Client: The target is immunity protein Imm1 from Ruminococcus: MYFDEICKCLIKVNTMLISYDKGDITITDTDEIITLILDLAEKGMNEIWISEDNTSYPALAVLVNGRYACLNYFGNDNGDMYMSRGKENVEVSFNPGGTEWVAPADAVLPINTAIDCIRQFCKNYKLPDCIEWQNGV

The starting nanobody, numbered sequentially along its chain, is: EVQLVESGGGLVQAGGSLRLSCAASGFGFVNLLSGWYRQAPGKQRVVVASINSLGTTMYANSVKGRFTISRDNAKNTVYLQMNSLKPEDTAVYYCARVYLDSGGWRQSWGQGTQVTVSS

Predicted structure:
């Protein structure tokens, strides 16, 4: 009784749901998520979705291609949807839904900036403040 | 531009079912996220369910196990099957899409469909 109940009370596990083309997995260590994303980016165009396990929202959609990324945030409020605003000023291709798409130059981030945002999102599940964001048209 | 047409709302007794449909018109776009939102009287509009470009579904906790989102890509249509309806589900239901086209990132909303659940 005592040990098991204390363990449940004192241990808060942040479990994240990760969706990508291989399916859904759950991860508790943010560094493992970062390692996965970087590995996928090195292989080319990939799409990864992150949310807290057992909750659907908010969610972060991560598009990667090599050293570049494009982020989309989807909240659980009143149309709370945003795309990253970056300063790379370069057009980069991604593969959302398996279809090649050239992102606007002002939506592209360096992969390391995207990683900073991903770490914030995994910590508190809110719109990261490491970058500026833009609404859709 | 993508236009969204909603249908399937109406009046239903508690415990009943409704199926909402959201058909998209237009071409040359990549659908990143499709979702259903609802706004009850005096409340903020909140997300109910969504389906992303990978086919992954996401649900608000209040509807899990009762509502199912699905899509038919050939008809460019997204559905919300609502079972075991409760008076608390009474709201205007909106569909929304986030999509990508040659001009960039865009968002479209339907005009809404009323769902009323009576005791």
């Amino acid at each position: 009784m005592y040990f098991d109940e204390i363990c449940k009370c004192l241990i808060k596990v942040n479990t994240m749901l990760i969706s990508y083309d291989k399916g859904d997995i759950t991860i508790t260590d943010t560094d493992e998520i970062i390692t996965l994303i970087l590995d996928l980016a090195e292989k080319g165009m990939n799409e990864i979705w992150i949310s807290e396990d057992n909750t659907s929202y908010p969610a972060l959609a991560v598009l990667v291609n090599g050293r570049y990324a494009c982020l989309n945030y989807f909240g659980n409020d009143n149309g709370d949807m945003y795309m990253s605003r970056g300063k790379e000023n370069v057009e980069v291709s991604f593969n959302p839904g398996g279809t090649e798409w050239v992102a606007p130059a002002d939506a592209v981030l360096p992969i390391n900036t995207a990683i900073d945002c991903i770490r914030q999102f995994c910590k508190n599940y809110k719109l990261p403040d490491c970058i500026e964001w833009q609404n859709g048209v | 531009e993508v236009q969204l047409v909603e249908s399937g709302g109406g009046l239903v007794q508690a415990g009943g079912s409704l199926r909402l449909s959201c058909a998209a018109s237009g071409f040359g776009f990549v659908n990143l996220l499709s979702g259903w939102y609802r706004q009850a009287p005096g409340k903020q509009r909140v997300v109910v369910a969504s389906i992303n470009s990978l086919g992954t579904t996401m649900y608000a906790n209040s509807v899990k196990g009762r509502f199912t989102i699905s899509r038919d890509n050939a008809k460019n249509t997204v559905y919300l099957q609502m079972n075991s309806l409760k008076p608390e589900d009474t709201a205007v239901y909106y569909c929304a899409r986030v999509y990508l086209d040659s001009g960039g990132w865009r968002q479209s909303w339907g005009q809404g469909t009323q769902v009323t659940v009576s005791s």

Consultant: All structures and binding effects here are computed predictions, not experimental measurements.

Client: What does the first trial, p.Val30Arg/p.Ser53Asn, do?

Consultant: Predicted affinity falls sharply, so the starting design remains the incumbent. Its CDR1 Val30 rests against target Pro96 and Thr99, and its CDR2 Ser53 hydrogen-bonds to target Glu47. The variant cannot be placed reliably, and neither swap can be blamed alone.

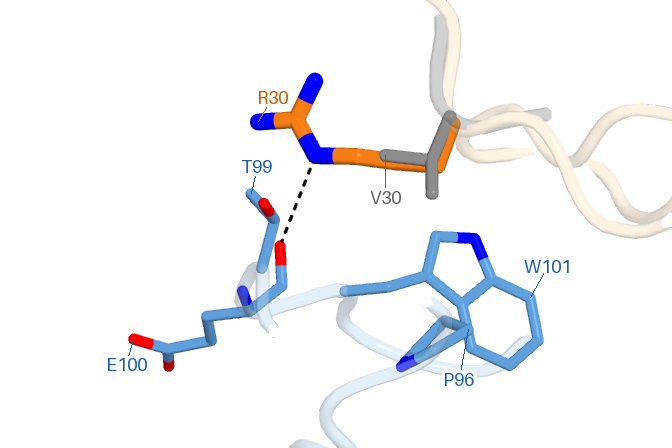
Swap p.Val30Arg near target Pro96 and Thr99, with the old side chain gray, the new orange and target residues blue. The close-ups each come from a single predicted structure, whose polar contacts are dashed; the text counts only contacts that most of the models share.

Client: And p.Tyr59Lys/p.Leu100Ile?

Consultant: The pair is predicted to diminish binding. In CDR2, Tyr59's backbone hydrogen-bonds to target Ser56, whereas Lys59 makes no lasting contact. CDR3 Ile100 keeps leucine's contacts with target Pro96 and Trp101, which hints that the cost lies in CDR2.

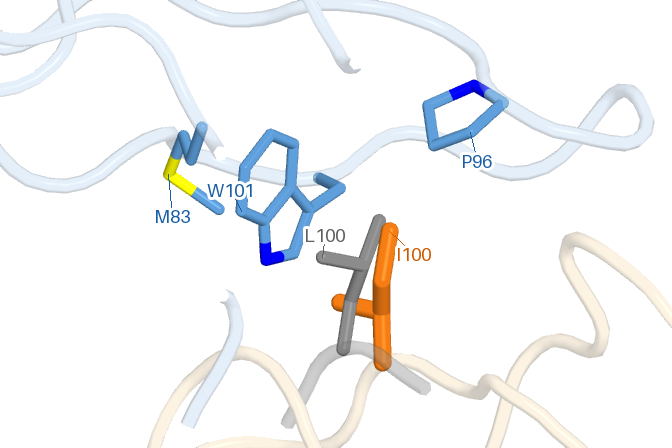
Swap p.Leu100Ile with target Met83, Pro96 and Trp101.

Client: What about p.Val30Thr/p.Ser53Val?

Consultant: It is predicted to bind far worse, and its placement is uncertain. Threonine adds polarity beside target Pro96, and valine lacks the hydroxyl that bonds to target Glu47. Either could matter.

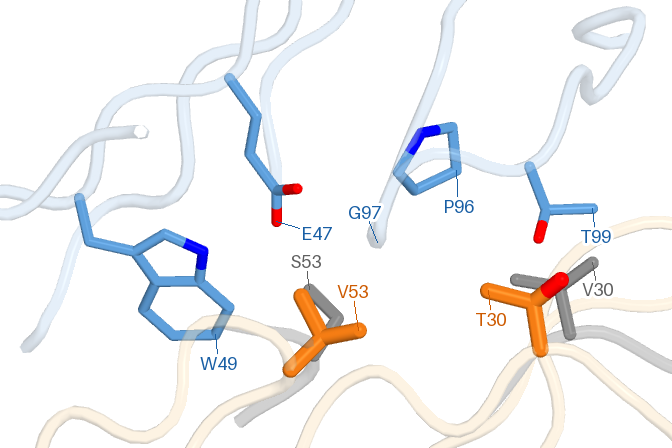
Swaps p.Val30Thr/p.Ser53Val with target Glu47, Pro96 and Thr99.

Client: And p.Ser53Arg alone?

Consultant: This swap is predicted to be strongly deleterious. Arginine could in principle pair with target Glu47, but no dependable arrangement emerges. It is probably too bulky for serine's place.

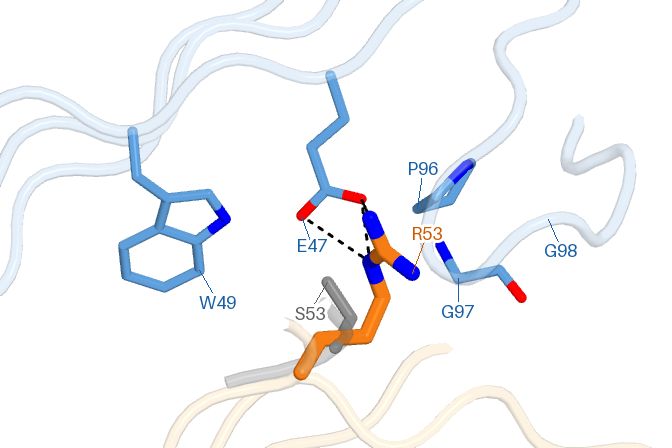
Swap p.Ser53Arg beside target Glu47 and Trp49.

Client: How does p.Leu54Asp/p.Leu100Ile fare?

Consultant: Predicted affinity falls steeply, leaving no trustworthy structure. CDR2 Leu54 lies against target Ser19, Tyr20, Glu47 and Trp49. Aspartate would replace that nonpolar cover with a negative charge near the glutamate, a plausible but unisolated cause.

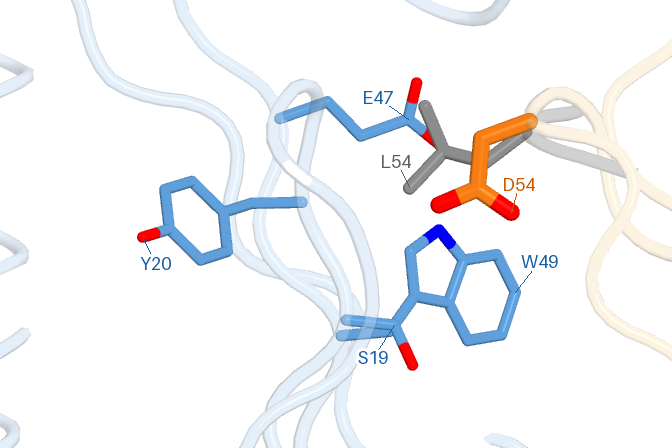
Swap p.Leu54Asp with target Ser19, Tyr20, Glu47 and Trp49.

Client: What happens with p.Leu33Glu/p.Gln107Tyr?

Consultant: The variant is predicted to bind worse. CDR1 Leu33 touches target Trp49 and Phe74; glutamate gives up the phenylalanine and hydrogen-bonds to target Tyr57. CDR3 Tyr107, like glutamine, meets target Met81. Burying a charge among aromatic rings may cost more than the new bond repays.

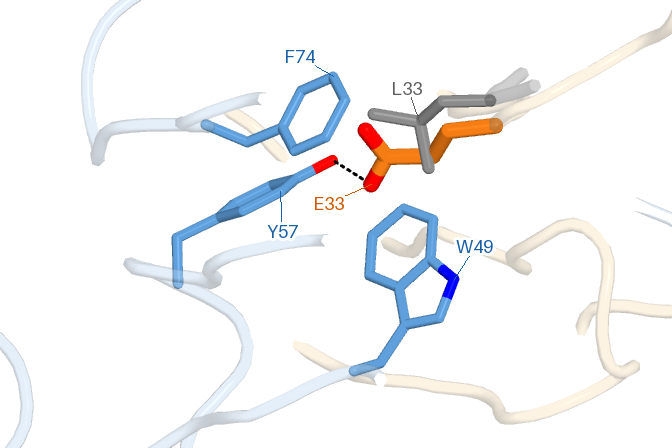
Swap p.Leu33Glu among target Trp49, Tyr57 and Phe74.

Client: And p.Asn52Arg/p.Leu54Phe?

Consultant: These CDR2 swaps are predicted to diminish binding. Arg52 keeps asparagine's contact with target Trp49 and hydrogen-bonds to target Ser51, while Phe54 trades target Ser19 and Trp49 for Asp21. The nanobody shifts and loses some CDR1 packing, perhaps to accommodate the larger side chains.

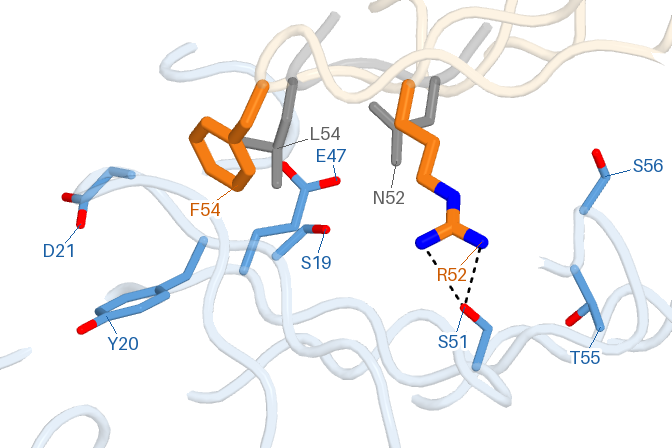
Swaps p.Asn52Arg/p.Leu54Phe with target Tyr20, Asp21, Glu47 and Ser51.

Client: What does p.Trp105Tyr do?

Consultant: It is predicted to be neutral. CDR3 Trp105 hydrogen-bonds to target Asn72 and spans target Met81, Tyr82, Met83, Asn135 and Gly136. Of these, tyrosine retains only Met83, suggesting that tryptophan's broad reach brings little net advantage.

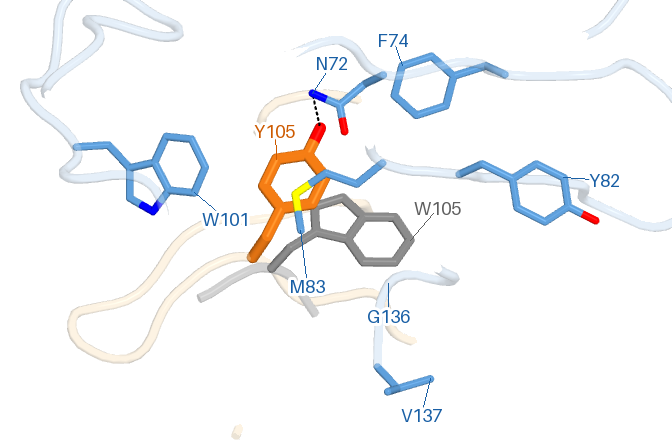
Swap p.Trp105Tyr near target Asn72, Tyr82 and Met83.

Client: And p.Trp105His?

Consultant: Predicted affinity holds about level. Histidine preserves the bond to target Asn72 and contacts with target Tyr82, Met83 and Gly136, adding a backbone hydrogen bond to target Val137. A smaller ring apparently suffices.

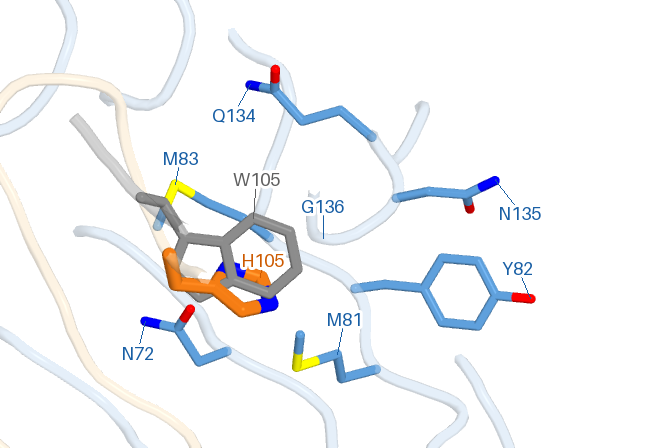
Swap p.Trp105His with target Asn72, Met83 and Gly136.

Client: How about p.Leu32Ile?

Consultant: It is predicted to bind about as well, and the incumbent stays. CDR1 Leu32 meets target Trp49, Asn72 and Phe74; isoleucine meets target Trp49 and Pro96, seemingly an even exchange of packing.

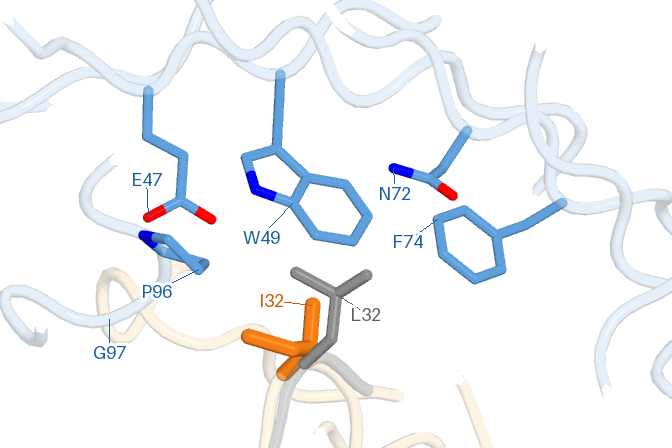
Swap p.Leu32Ile near target Trp49, Phe74 and Pro96.

Client: And p.Leu32Glu?

Consultant: Predicted affinity rises, making this the incumbent. Glu32 stays against target Trp49 and hydrogen-bonds to target Asn72. Binder Ser53 and Thr56 gain hydrogen bonds to target Trp49 and Asp24, respectively. These gains may outweigh repulsion from nearby target Glu47.

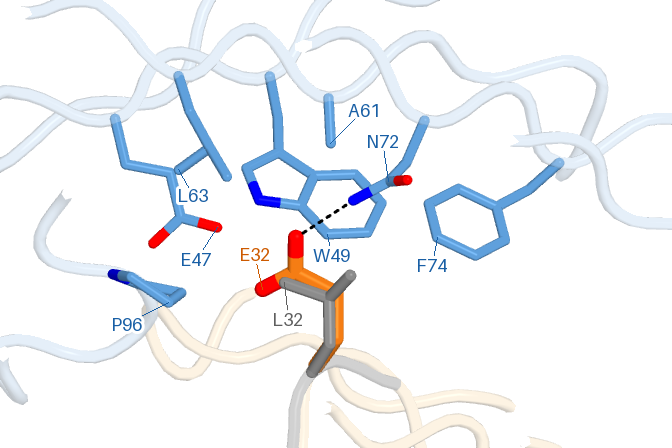
Swap p.Leu32Glu with target Glu47, Trp49 and Asn72.

Client: On that background, what does p.Gly28Asp/p.Met58His do?

Consultant: It is predicted to diminish binding greatly. In CDR2, Met58 touches target Ser56; histidine also reaches target Asn54 and bonds to target Thr55's backbone. However, binder Glu32 loses target Trp49, and framework Val47 loses target Tyr57 and Asp77. CDR1 position 28 has no persistent target contact either way, so any effect there is presumably indirect, perhaps through loop shape.

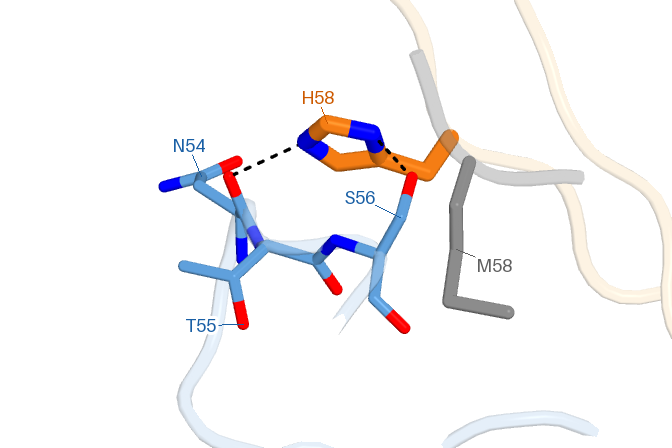
Swap p.Met58His beside target Asn54, Thr55 and Ser56.

Client: And p.Met58His/p.Trp105Leu?

Consultant: This pair is predicted to boost binding, and both swaps join Glu32 in the incumbent. His58 again bonds to target Thr55's backbone, and binder Ser50 gains a hydrogen bond to target Ser56. Leu105 gives up target Met83 and Asn135 but reaches target Asn72, Phe74 and Tyr82, a largely nonpolar patch that may suit it. Neither swap earns sole credit, though Asp28 now looks the likelier problem in the previous trial.

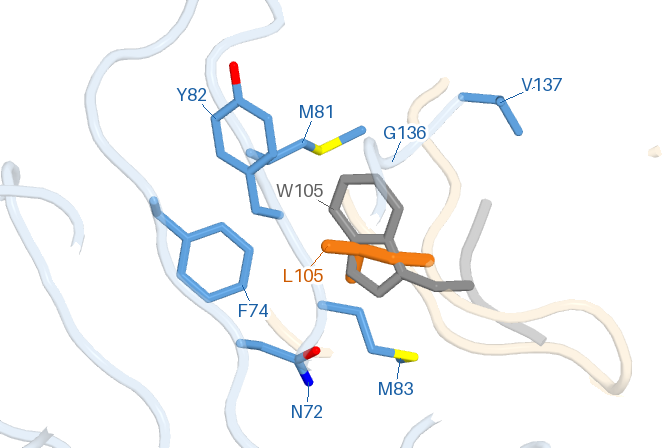
Swap p.Trp105Leu with target Phe74, Met81 and Tyr82.

Client: What about p.His58Asn/p.Leu105Tyr?

Consultant: Predicted affinity falls a long way. Asn58 lacks the bond to target Thr55, and binder Ser50 loses its bond to target Ser56. Tyr105 gains target Met83 but leaves target Asn72, Phe74 and Tyr82. Either site could be responsible.

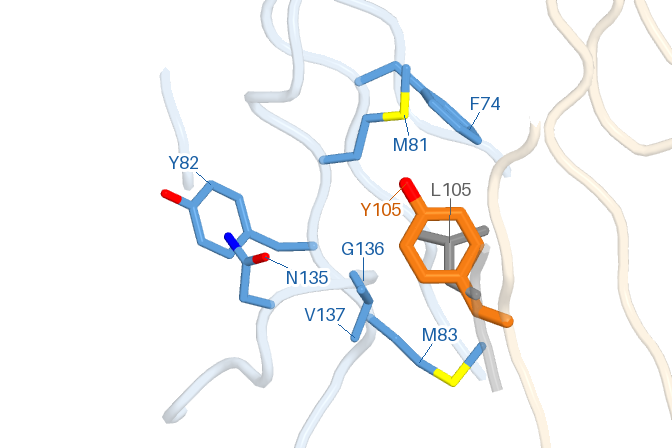
Swap p.Leu105Tyr near target Phe74, Met81 and Met83.

Client: How does p.Glu32Leu/p.Val98Ala fare?

Consultant: It is predicted to be beneficial and becomes the incumbent. Restoring Leu32 sacrifices the hydrogen bond to target Asn72, but regains target Phe74 and removes the charge near target Glu47. CDR3 Ala98 keeps valine's contacts with target Phe74 and Met81, while framework Tyr37, Val47 and Trp109 gain contacts. Alanine might let the nanobody settle closer. Since glutamate earlier beats leucine, the preference at binder position 32 may depend on its surroundings, or alanine may mask a cost.

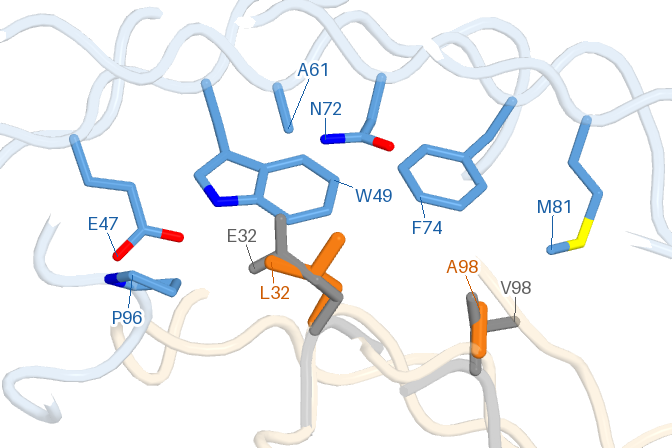
Swaps p.Glu32Leu/p.Val98Ala with target Glu47, Trp49, Phe74 and Met81.

Client: And p.Ser53Thr/p.Leu105Phe?

Consultant: The variant is predicted to bind much worse. Thr53 keeps serine's bonds to target Glu47 and Trp49, and Phe105 keeps leucine's packing partners, so the local contacts do not explain it. Added bulk may act at a distance, since binder Val47 and Ser50 lose interactions with target Ser56.

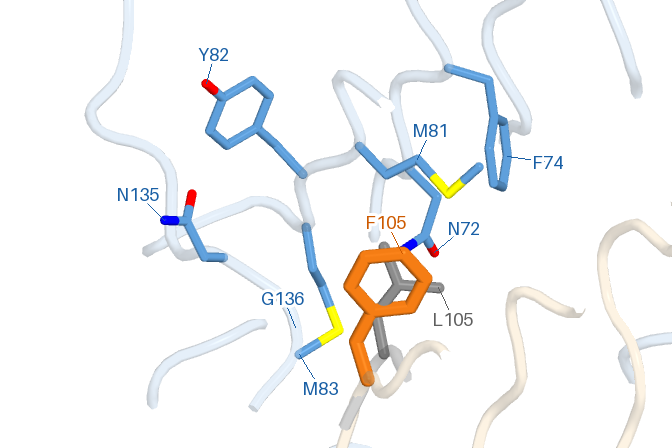
Swap p.Leu105Phe beside target Phe74, Met81 and Tyr82.

Client: What does p.His58Asn/p.Gly104Arg do?

Consultant: Together they are predicted to be neutral, and neither is kept. Here Asn58 preserves the bond to target Thr55's backbone, so histidine seems replaceable. CDR3 position 104 only grazes the target as either glycine or arginine. Binder Asp101 loses its backbone bond to target Trp101, perhaps offset by new bonds to target Asp77 and Val137.

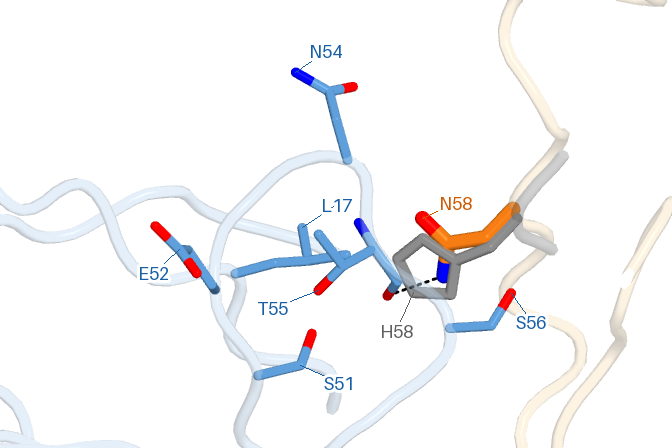
Swap p.His58Asn with target Asn54, Thr55 and Ser56.

Client: Which design is best overall?

Consultant: The incumbent, carrying p.Met58His/p.Val98Ala/p.Trp105Leu, is predicted to bind far better than the start, with a confidently modelled interface: EVQLVESGGGLVQAGGSLRLSCAASGFGFVNLLSGWYRQAPGKQRVVVASINSLGTTHYANSVKGRFTISRDNAKNTVYLQMNSLKPEDTAVYYCARAYLDSGGLRQSWGQGTQVTVSS

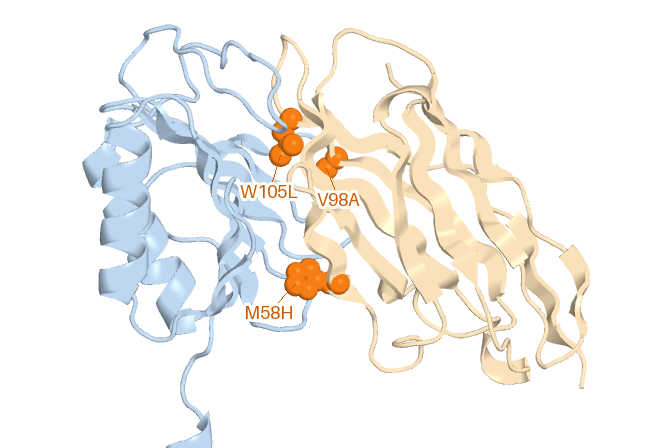
The final complex, with the target pale blue, the binder pale orange and side chains differing from the start as orange spheres.

Client: What does this target want from a binder?

Consultant: The predictions favor modest nonpolar side chains over target Trp49, Phe74 and Met81, supplied by binder Leu32, Leu33, Leu54, Ala98 and Leu105, with Val30 and Leu100 covering target Pro96.

Around that core they favor well-placed polar groups. Binder Ser53 offers a small hydroxyl to target Glu47 and Trp49, binder Ser50 bonds to target Ser56, and binder Thr56 to target Ser19 and Asp24. Histidine, or possibly asparagine, at binder position 58 engages target Thr55's backbone, and framework Arg45 forms a salt bridge with target Asp77.

On the binder, they most clearly disfavor arginine at 53. Paired swaps also caution against other replacements there, acids at 28, 33 or 54, extra bulk at 52 and 54, and exchanging Leu105 for an aromatic ring.